# Designing an antibody Fv against the urease accessory protein UreE

Our target was the urease accessory protein UreE from Acidobacteriota, or possibly one domain of it: MEMFRTLVKTDALAVENRMVAVRYFELRTLRGARRYSAEILLGPGDRIILDDDSVTNLEARTTCLVPATLHSRMLARAVAAA

Our starting binder was an antibody Fv: VH: QVQLVQSGAEVKKPGSSVKVSCKASGGTFRKLALSWVRQAPGQGLEWMGWILPMFRAKNYAQKFQGRVIITADESSNTAYMELNSLKSEDTAVYYCAKMRTPLFLGGDDDDGNYLDIWGQGTMVTVSS VL: DIVLTQTPLSLPVSLGDQASISCRSSQSLLDSDVYSVFHWYLQKPGQSPKLLIYKVSNRASGVPDRFSGSGSGTDFTLKISRVEAEDLGVYFCSQTQVNGIITFGAGTKLELK

Folding the sequences together gives this model.
Amino acid sequence: MEMFRTLVKTDALAVENRMVAVRYFELRTLRGARRYSAEILLGPGDRIILDDDSVTNLEARTTCLVPATLHSRMLARAVAAA
Amino acid sequence: QVQLVQSGAEVKKPGSSVKVSCKASGGTFRKLALSWVRQAPGQGLEWMGWILPMFRAKNYAQKFQGRVIITADESSNTAYMELNSLKSEDTAVYYCAKMRTPLFLGGDDDDGNYLDIWGQGTMVTVSS
Amino acid sequence: DIVLTQTPLSLPVSLGDQASISCRSSQSLLDSDVYSVFHWYLQKPGQSPKLLIYKVSNRASGVPDRFSGSGSGTDFTLKISRVEAEDLGVYFCSQTQVNGIITFGAGTKLELK
């Protein structure tokens, strides 16, 4: 189903020495139903998408997920380098 | 041992949508990492996106951004890939595959994000 | 984007031949900005692809030792020491990034002369 997407908020999360941009969108179907998504921008072509019923839920989830993702990637790189 | 079983073949008209299902068994669904990959007849493999059911987190290949929606339903241990605004060039076999991933430390195996278990594939034919 | 170029695209063989398939990456997979890992898949006629070699040189479960993978940086090679009928099909090289992005080579069809 086709969705109309409107940017409603942009935020930045500070994690250690890094700033991670997050964009929040309202999604509407042709029938007018509303959903929301967050795009977590980790780099060029590197994004994580979350969907939820509200921007508030998405903000809570991005606050948890972004540090966990960065930490996991840092550990994986450290293991490979050792 | 994880097994992935996909929904049956579909024939669609241009401009419509298709939703392919991928039911997982033999493992803990919410801990899986799943990717969708397609293959046009006689052509190569094309990655479409991944989903982490535990976090309801996903990423889409740039080519499919805006047309693909990947979802997961924990109650049915089933992932879905929906492709909208179908064109004849979307005619392909669509695969779901289990990804070995260190995206979070709770993964099953090694780093590398390789696809170790594949579904049987779902043929989607788009013709007028 | 990381582009993988396979050569040859078609490899006619006789049973018992040695076979070698090359895959070249458009940028080094050792680049620290990307942390990318290299793999091989085999798709036999009428089947789904299956993992063959992961992390350059590790054989997947059930893969015979006549298959070997090697390479680093931009150049990777899959070798089959003695081709058997069950080895016929299309071989795809692949790279995967820590963010889960995957790209594939165009495939090499291993077929009888």

Let's begin with the site. UreE offered a strand running from Asp46 to Asp52, with Ile48 and Ile49 flanked by charged residues. It also offered a helical surface, where Leu65 and Ser72 lay among the basic Arg61, Arg73 and Arg77. In the starting design, CDR-H2 ran along the strand, CDR-H3 reached Ser72, and the VL loops met Asp46, Arg73, Arg77 and Ala80.

I'll mark binder residues VH or VL, numbered sequentially along each chain. Nothing here was measured in a lab: every structure and every outcome was a computed prediction. Each mutant was made from, and compared with, the best design so far, which I'll call the reference.

## 1. VH Lys58 to Ile

For the VH Lys58 to Ile mutant, predicted affinity fell far below that of the starting design. This CDR-H2 lysine had paired its backbone with target Ile49, rested against that residue, and formed a salt bridge with target Asp51. Isoleucine could not supply the charge, which may have mattered, but the mutant had no reliable binding arrangement for us to inspect.

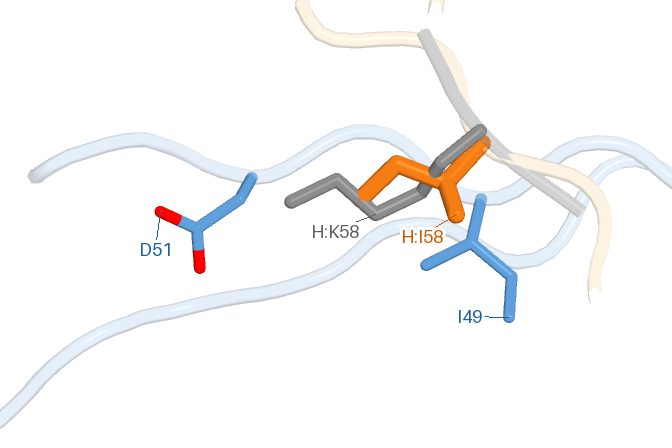
VH Lys58 to Ile beside UreE Ile49 and Asp51, with the old side chain gray, the new one orange and the target residues blue. Dashes in these pictures mark polar contacts in a single prediction; some don't hold up in repeat predictions, and the text doesn't count them.

## 2. VH Leu105 to Phe

Once VH Leu105 to Phe was introduced, the modelled interaction strengthened. In CDR-H3, the leucine had only grazed target Ser72, whereas the phenylalanine made a backbone hydrogen bond to it. VH Asn59 also gained a hydrogen bond to the backbone of target Gly45. Neither bond involved the ring, so the larger side chain may have helped by settling the loop. This mutant became the reference.

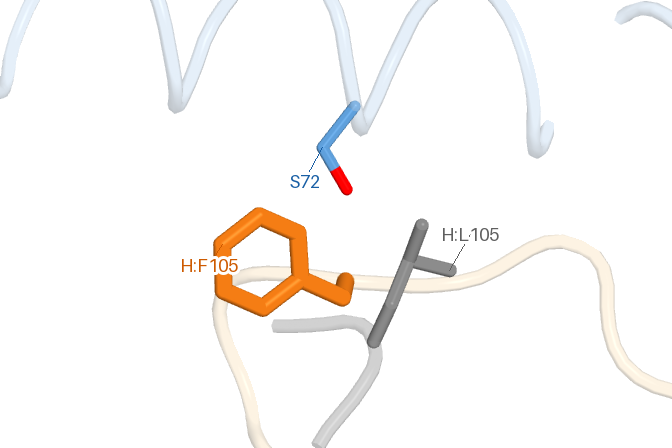
VH Leu105 to Phe near UreE Ser72, with the old binder laid onto the new pose.

## 3. VH Arg56 to Gln, Phe104 to Gly and Gly106 to Asp

The predicted effect of combining VH Arg56 to Gln, Phe104 to Gly and Gly106 to Asp was strongly negative. VH Arg56, in CDR-H2, had formed a salt bridge with target Asp52 and a backbone hydrogen bond with target Arg61. In CDR-H3, VH Phe104 had nestled against UreE's Ile48, Leu65 and Thr69, while VH Gly106 had skimmed its Ser72. No convincing complex emerged, and we cannot divide the blame among the three substitutions.

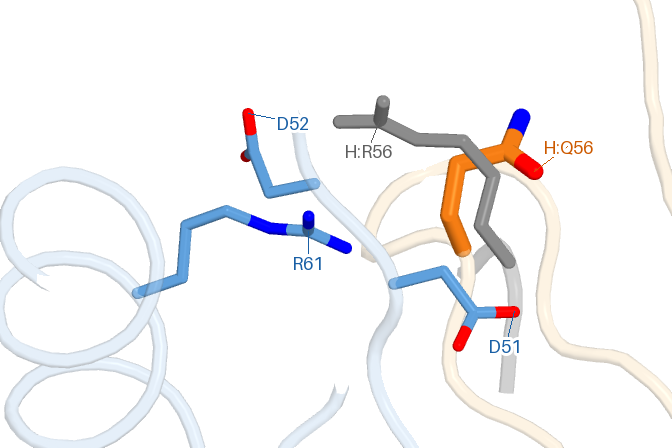
VH Arg56 to Gln beside UreE Asp51, Asp52 and Arg61.

## 4. VH Asn59 to Ile

Within CDR-H2, the VH Asn59 to Ile substitution sharply decreased predicted affinity. The asparagine had hydrogen-bonded to the backbone of target Gly45 and Arg47, with further bonding and packing to that arginine. An amide can donate and accept hydrogen bonds, and a hydrocarbon side chain can do neither. That probably explains why the binder could no longer be placed with confidence.

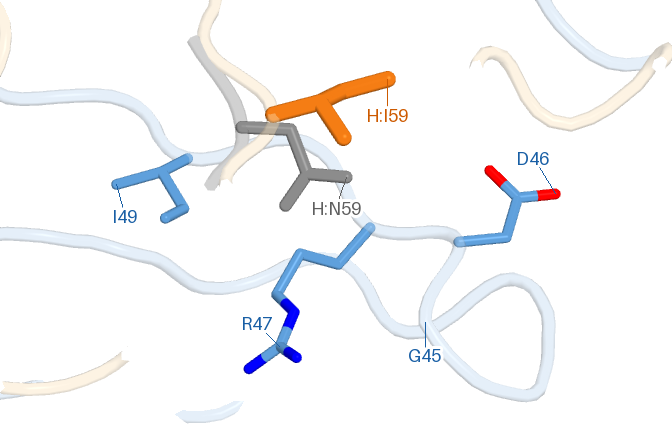
VH Asn59 to Ile among UreE Gly45, Asp46, Arg47 and Ile49, with the mutant laid onto the earlier pose.

## 5. VH Phe104 to Leu

Computed affinity following VH Phe104 to Leu turned out lower. Where the ring had lain against target Ile48, Leu65 and Thr69, the leucine only brushed target Ala68 and Ser72. VH Arg56 also lost its backbone hydrogen bond to target Arg61. In this pose, a smaller hydrophobic side chain apparently could not cover the same patch.

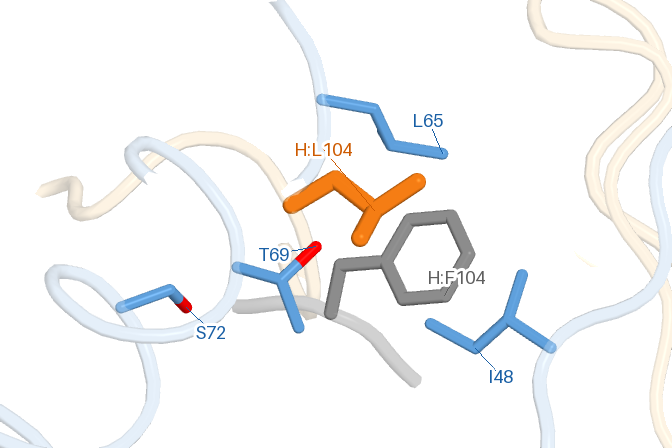
VH Phe104 to Leu with UreE Ile48, Leu65, Thr69 and Ser72.

## 6. VH Asn59 to Phe, VH Phe104 to Glu and VL Tyr35 to Val

For the mutant carrying VH Asn59 to Phe, VH Phe104 to Glu and VL Tyr35 to Val, expected affinity dropped steeply. It lost the amide that bonded to the target strand and put a charge where a ring had met a largely nonpolar patch. It also gave up the CDR-L1 tyrosine lying across target Ala76, Arg77 and Ala80. Any of these could account for the absence of a dependable pose.

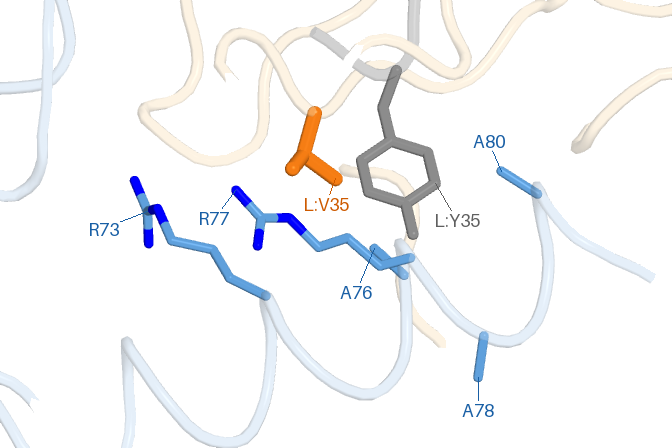
VL Tyr35 to Val near UreE Arg73, Ala76, Arg77 and Ala80.

## 7. VH Ala57 to Gly

With VH Ala57 to Gly in place, the predicted interaction weakened greatly, and the binder's position became uncertain. The alanine had made only glancing contact with target Ile48, Ile49 and Leu50, too little to explain the result. Glycine allows a backbone more freedom, so perhaps it loosened CDR-H2 just where that loop paired with the strand.

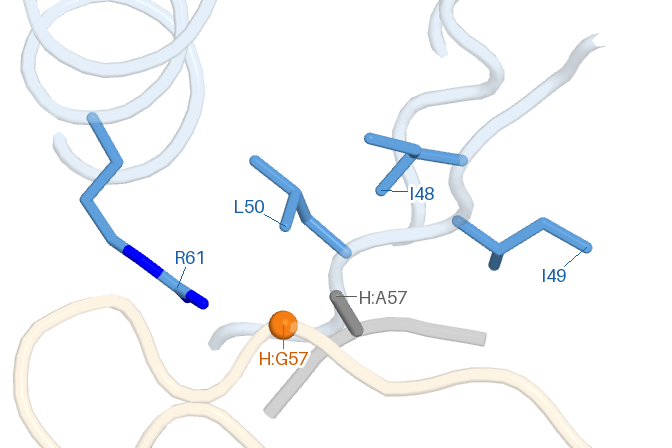
VH Ala57 to Gly beside UreE Ile48, Ile49, Leu50 and Arg61.

## 8. VH Gly107 to Asp

The effect of VH Gly107 to Asp on modelled binding was severely negative, leaving no trustworthy complex. This CDR-H3 glycine had no consistent contact with UreE, so the contacts offered no explanation. The loop may have needed glycine's flexibility, or disliked another charge beside its own run of aspartates.

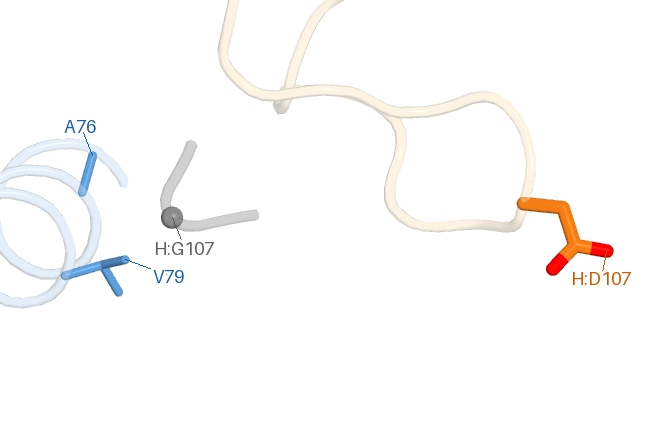
VH Gly107 to Asp near UreE Ala76 and Val79, with the mutant laid onto the earlier pose.

## 9. VL Asp33 to Gly

Within CDR-L1, the VL Asp33 to Gly substitution left predicted affinity about the same. Both residues merely grazed target Arg77, suggesting that the aspartate gained little from the nearby positive charge. VH Phe105 picked up contact with target Ala68, without any clear benefit, and the substitution was not kept.

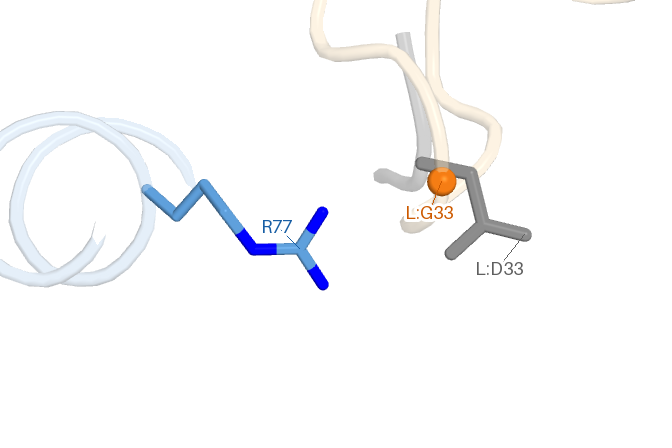
VL Asp33 to Gly beside UreE Arg77.

## 10. VL Ile101 to Pro

Predicted affinity after VL Ile101 to Pro came out much higher. This CDR-L3 isoleucine had hardly reached target Pro44, Gly45 and Asp46, but the proline sat against that aspartate, and the binder shifted on the target. VH Phe104 gained packing on target Cys64 and Ala68, and VH Arg56 bonded to the backbone of target Asp51.

In exchange, VH Lys58 lost its salt bridge and its packing on target Ile49, and VH Asn59 lost its bond to target Gly45. Proline restricts the backbone, so it may have held CDR-L3 in a shape that fitted better overall. This mutant became the reference, with VH Phe105 carried along.

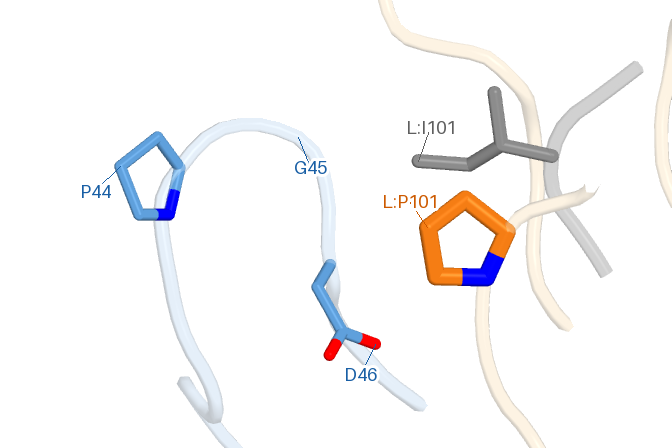
VL Ile101 to Pro beside UreE Pro44, Gly45 and Asp46.

## 11. VH Lys58 to Thr, VL Gly100 to Trp and VL Pro101 to Ser

For the mutant with VH Lys58 to Thr, VL Gly100 to Trp and VL Pro101 to Ser, computed affinity fell far below the reference. VH Lys58 had still paired its backbone with target Ile49, VL Gly100 had lightly touched target Asp46 and Arg73, and VL Pro101 had leaned on that same aspartate. Added bulk or lost rigidity could have disturbed CDR-L3, but with three substitutions and no reliable pose, the cause remained open.

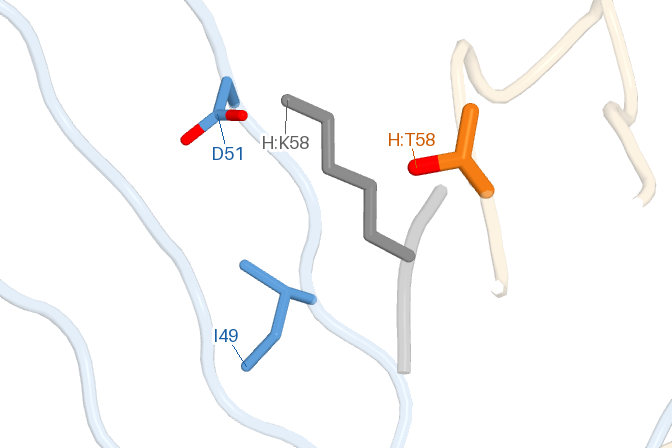
VH Lys58 to Thr beside UreE Ile49 and Asp51.

## 12. VL Pro101 to Asn

Once VL Pro101 to Asn was introduced, the modelled interaction weakened. The asparagine traded packing on target Asp46 for a hydrogen bond to the backbone of target Gly45, and the pose moved again. VH Lys58 recovered its packing and salt bridge, but VH Phe104 lost target Cys64, and VH Phe105 lost target Leu65 and Ala68. The hydrophobic contacts on the helix seem to have been worth more than the gains along the strand.

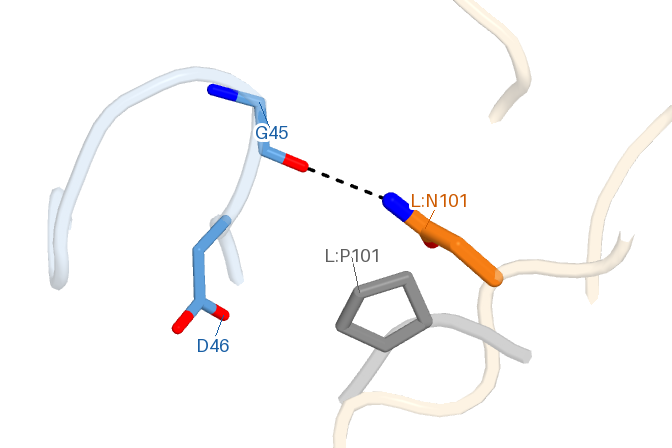
VL Pro101 to Asn beside UreE Gly45 and Asp46.

## 13. VH Pro102 to Lys

The predicted effect of VH Pro102 to Lys on binding was strongly negative. The proline had only just touched target Ser72, and the lysine found no lasting partner. Farther along CDR-H3, VH Phe104 swapped target Cys64 for Leu65, and VH Phe105 lost target Ala68. VH Arg56 also lost its bond to target Asp51. I would infer that this proline mattered mainly by shaping the loop.

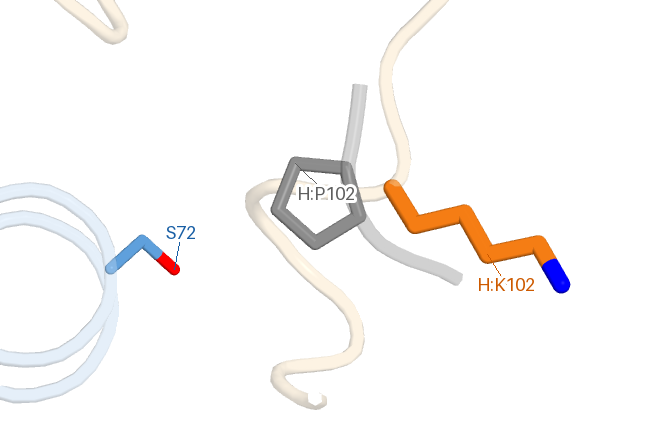
VH Pro102 to Lys near UreE Ser72.

## 14. VH Phe105 to Tyr, VL Leu30 to Ser and VL Asp31 to Glu

Together, VH Phe105 to Tyr, VL Leu30 to Ser and VL Asp31 to Glu decreased the binder's expected affinity. VH Phe105 had covered target Leu65, Ala68 and Thr69. In CDR-L1, VL Leu30 had rested on target Ala81 and made a backbone hydrogen bond to target Arg77. Neither replacement held a stable contact, while VL Glu31 grazed that arginine as the aspartate had. A hydroxyl may have suited the largely nonpolar helical patch poorly, but the tyrosine was never tried alone.

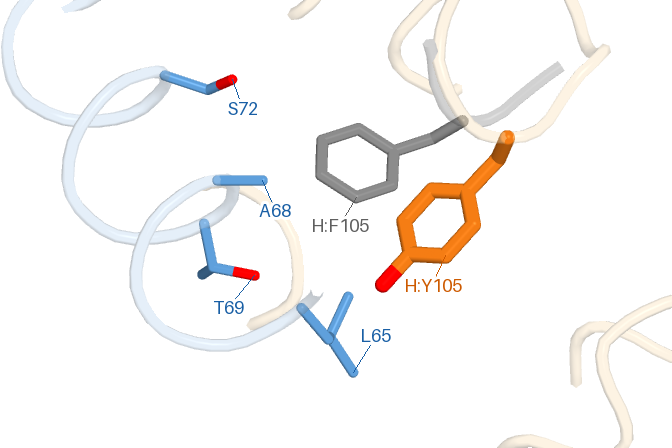
VH Phe105 to Tyr with UreE Leu65, Ala68, Thr69 and Ser72.

## 15. VL Pro101 to Tyr

Computed affinity following VL Pro101 to Tyr proved far lower, and no credible pose remained. The compact ring against target Asp46 had given way to a bulky aromatic side chain. Proline had now outperformed isoleucine, asparagine and tyrosine here, consistent with a preference for a small, constrained residue.

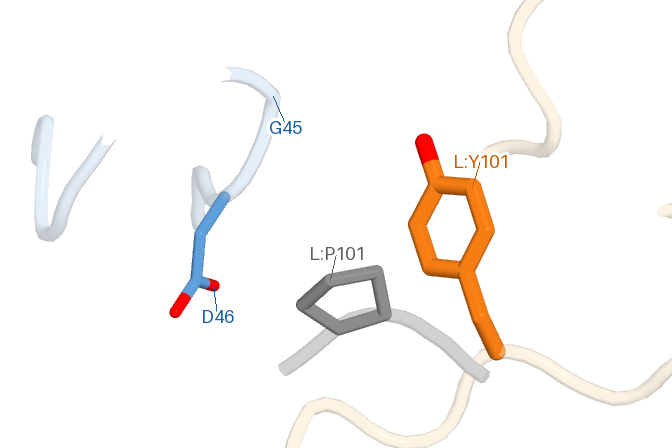
VL Pro101 to Tyr beside UreE Gly45 and Asp46.

## 16. VH Pro53 to Val, VH Phe104 to Leu and VL Gln97 to Asp

For the mutant combining VH Pro53 to Val, VH Phe104 to Leu and VL Gln97 to Asp, predicted affinity rose. In CDR-L3, VL Asp97 kept the glutamine's packing on target Arg73 and added salt bridges to target Arg73 and Arg77. VH Leu104 retained target Ala68 but not Cys64, and VH position 53, in CDR-H2, had no steady contact before or after.

Elsewhere, VH Lys58 regained its salt bridge, and VL Asp33 made a backbone hydrogen bond to target Arg77. VL Tyr35 exchanged target Arg73 and Met74 for Ala76, while VH Arg56 lost its bond to target Asp51.

An acid meeting two arginines is an attractive explanation, but no mutant isolated it. Notice also that VH Phe104 to Leu had been unfavorable alone, before the pose shifted; here it may have been tolerated or simply outweighed. All three substitutions entered the reference.

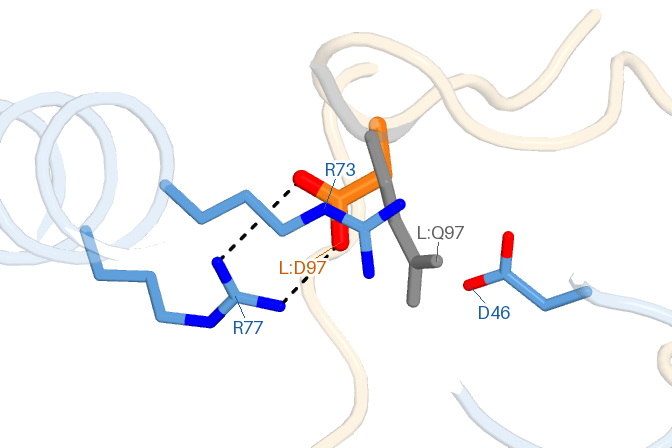
VL Gln97 to Asp with UreE Asp46, Arg73 and Arg77.

## 17. VH Phe55 to Asp

Once VH Phe55 to Asp was made, the predicted interaction weakened drastically, with no well-defined complex. This CDR-H2 residue had bonded to target Arg61 through its backbone, which aspartate could in principle also do, so that contact did not explain the loss. The ring may have supported the loop in a way that a small, charged side chain could not.

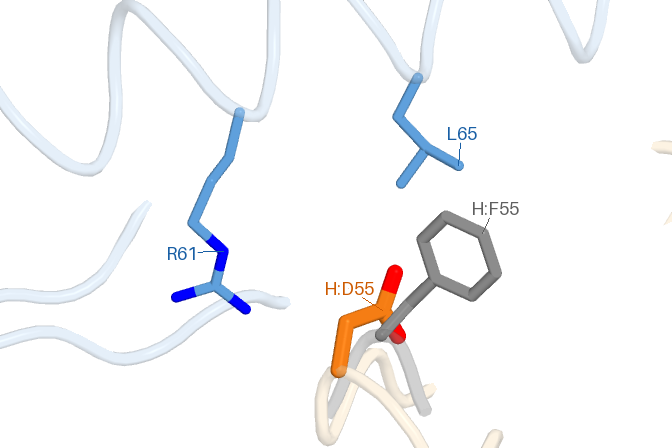
VH Phe55 to Asp near UreE Arg61 and Leu65, with the mutant laid onto the earlier pose.

## 18. VL Asn99 to Ser

Within CDR-L3, the VL Asn99 to Ser substitution greatly decreased modelled affinity. The asparagine had both hydrogen-bonded to and rested against target Thr69. Serine, probably too short to reach, instead made a backbone hydrogen bond to target Arg73. A new bond from VH Asn59 to target Asp46 did not make up the difference.

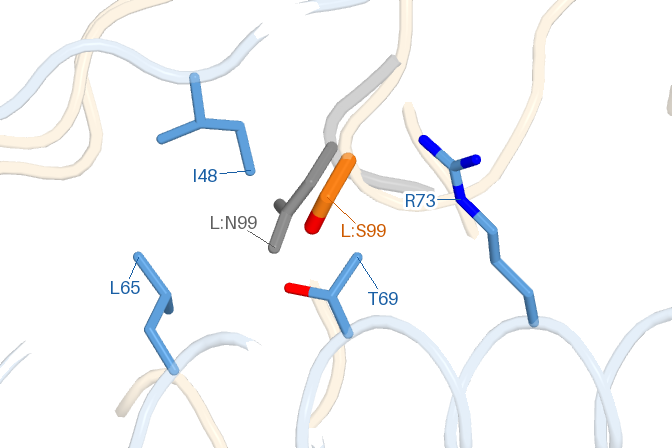
VL Asn99 to Ser with UreE Ile48, Leu65, Thr69 and Arg73.

## What UreE wanted from a binder

The best design overall was mutant 16, predicted to bind far better than the start. It carried VH Pro53 to Val, Phe104 to Leu and Leu105 to Phe, together with VL Gln97 to Asp and Ile101 to Pro, and its interface was modelled with confidence.

Its sequence was: VH: QVQLVQSGAEVKKPGSSVKVSCKASGGTFRKLALSWVRQAPGQGLEWMGWILVMFRAKNYAQKFQGRVIITADESSNTAYMELNSLKSEDTAVYYCAKMRTPLLFGGDDDDGNYLDIWGQGTMVTVSS VL: DIVLTQTPLSLPVSLGDQASISCRSSQSLLDSDVYSVFHWYLQKPGQSPKLLIYKVSNRASGVPDRFSGSGSGTDFTLKISRVEAEDLGVYFCSQTDVNGPITFGAGTKLELK

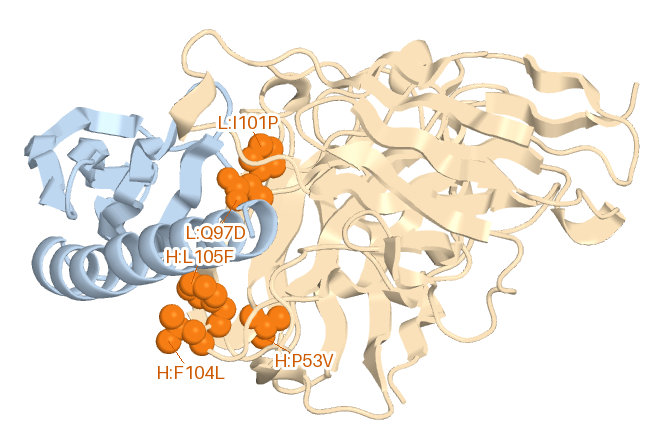
The whole final complex, with UreE pale blue, the binder pale orange and the side chains that differ from the start as orange spheres.

So what should you take away? Along the target strand, the predictions favored polar partners from CDR-H2: VH Lys58, pairing with the backbone of target Ile49 and the charge of target Asp51, and VH Asn59, bonding to target Arg47. VH Tyr60 added packing on target Ile49, and the compact, rigid VL Pro101 sat against target Asp46.

On the helical surface, they favored hydrophobic side chains at VH 104 and 105, covering target Leu65, Ala68 and Thr69 between them, and an amide at VL 99 to reach that threonine. Farther along, the favored design placed VL Tyr35 across target Ala76, Arg77 and Ala80, and an acid at VL 97 against target Arg73 and Arg77, though neither position was tested alone.

Finally, the predictions argued against hydrophobic replacements at VH 58 and 59, a shorter side chain at VL 99, and bulk at VL 101. They also favored keeping VH Phe55, Ala57, Pro102 and Gly107. Those residues made little side-chain contact with UreE when they were changed, yet each substitution was very costly, perhaps because the loops needed them to hold their shape.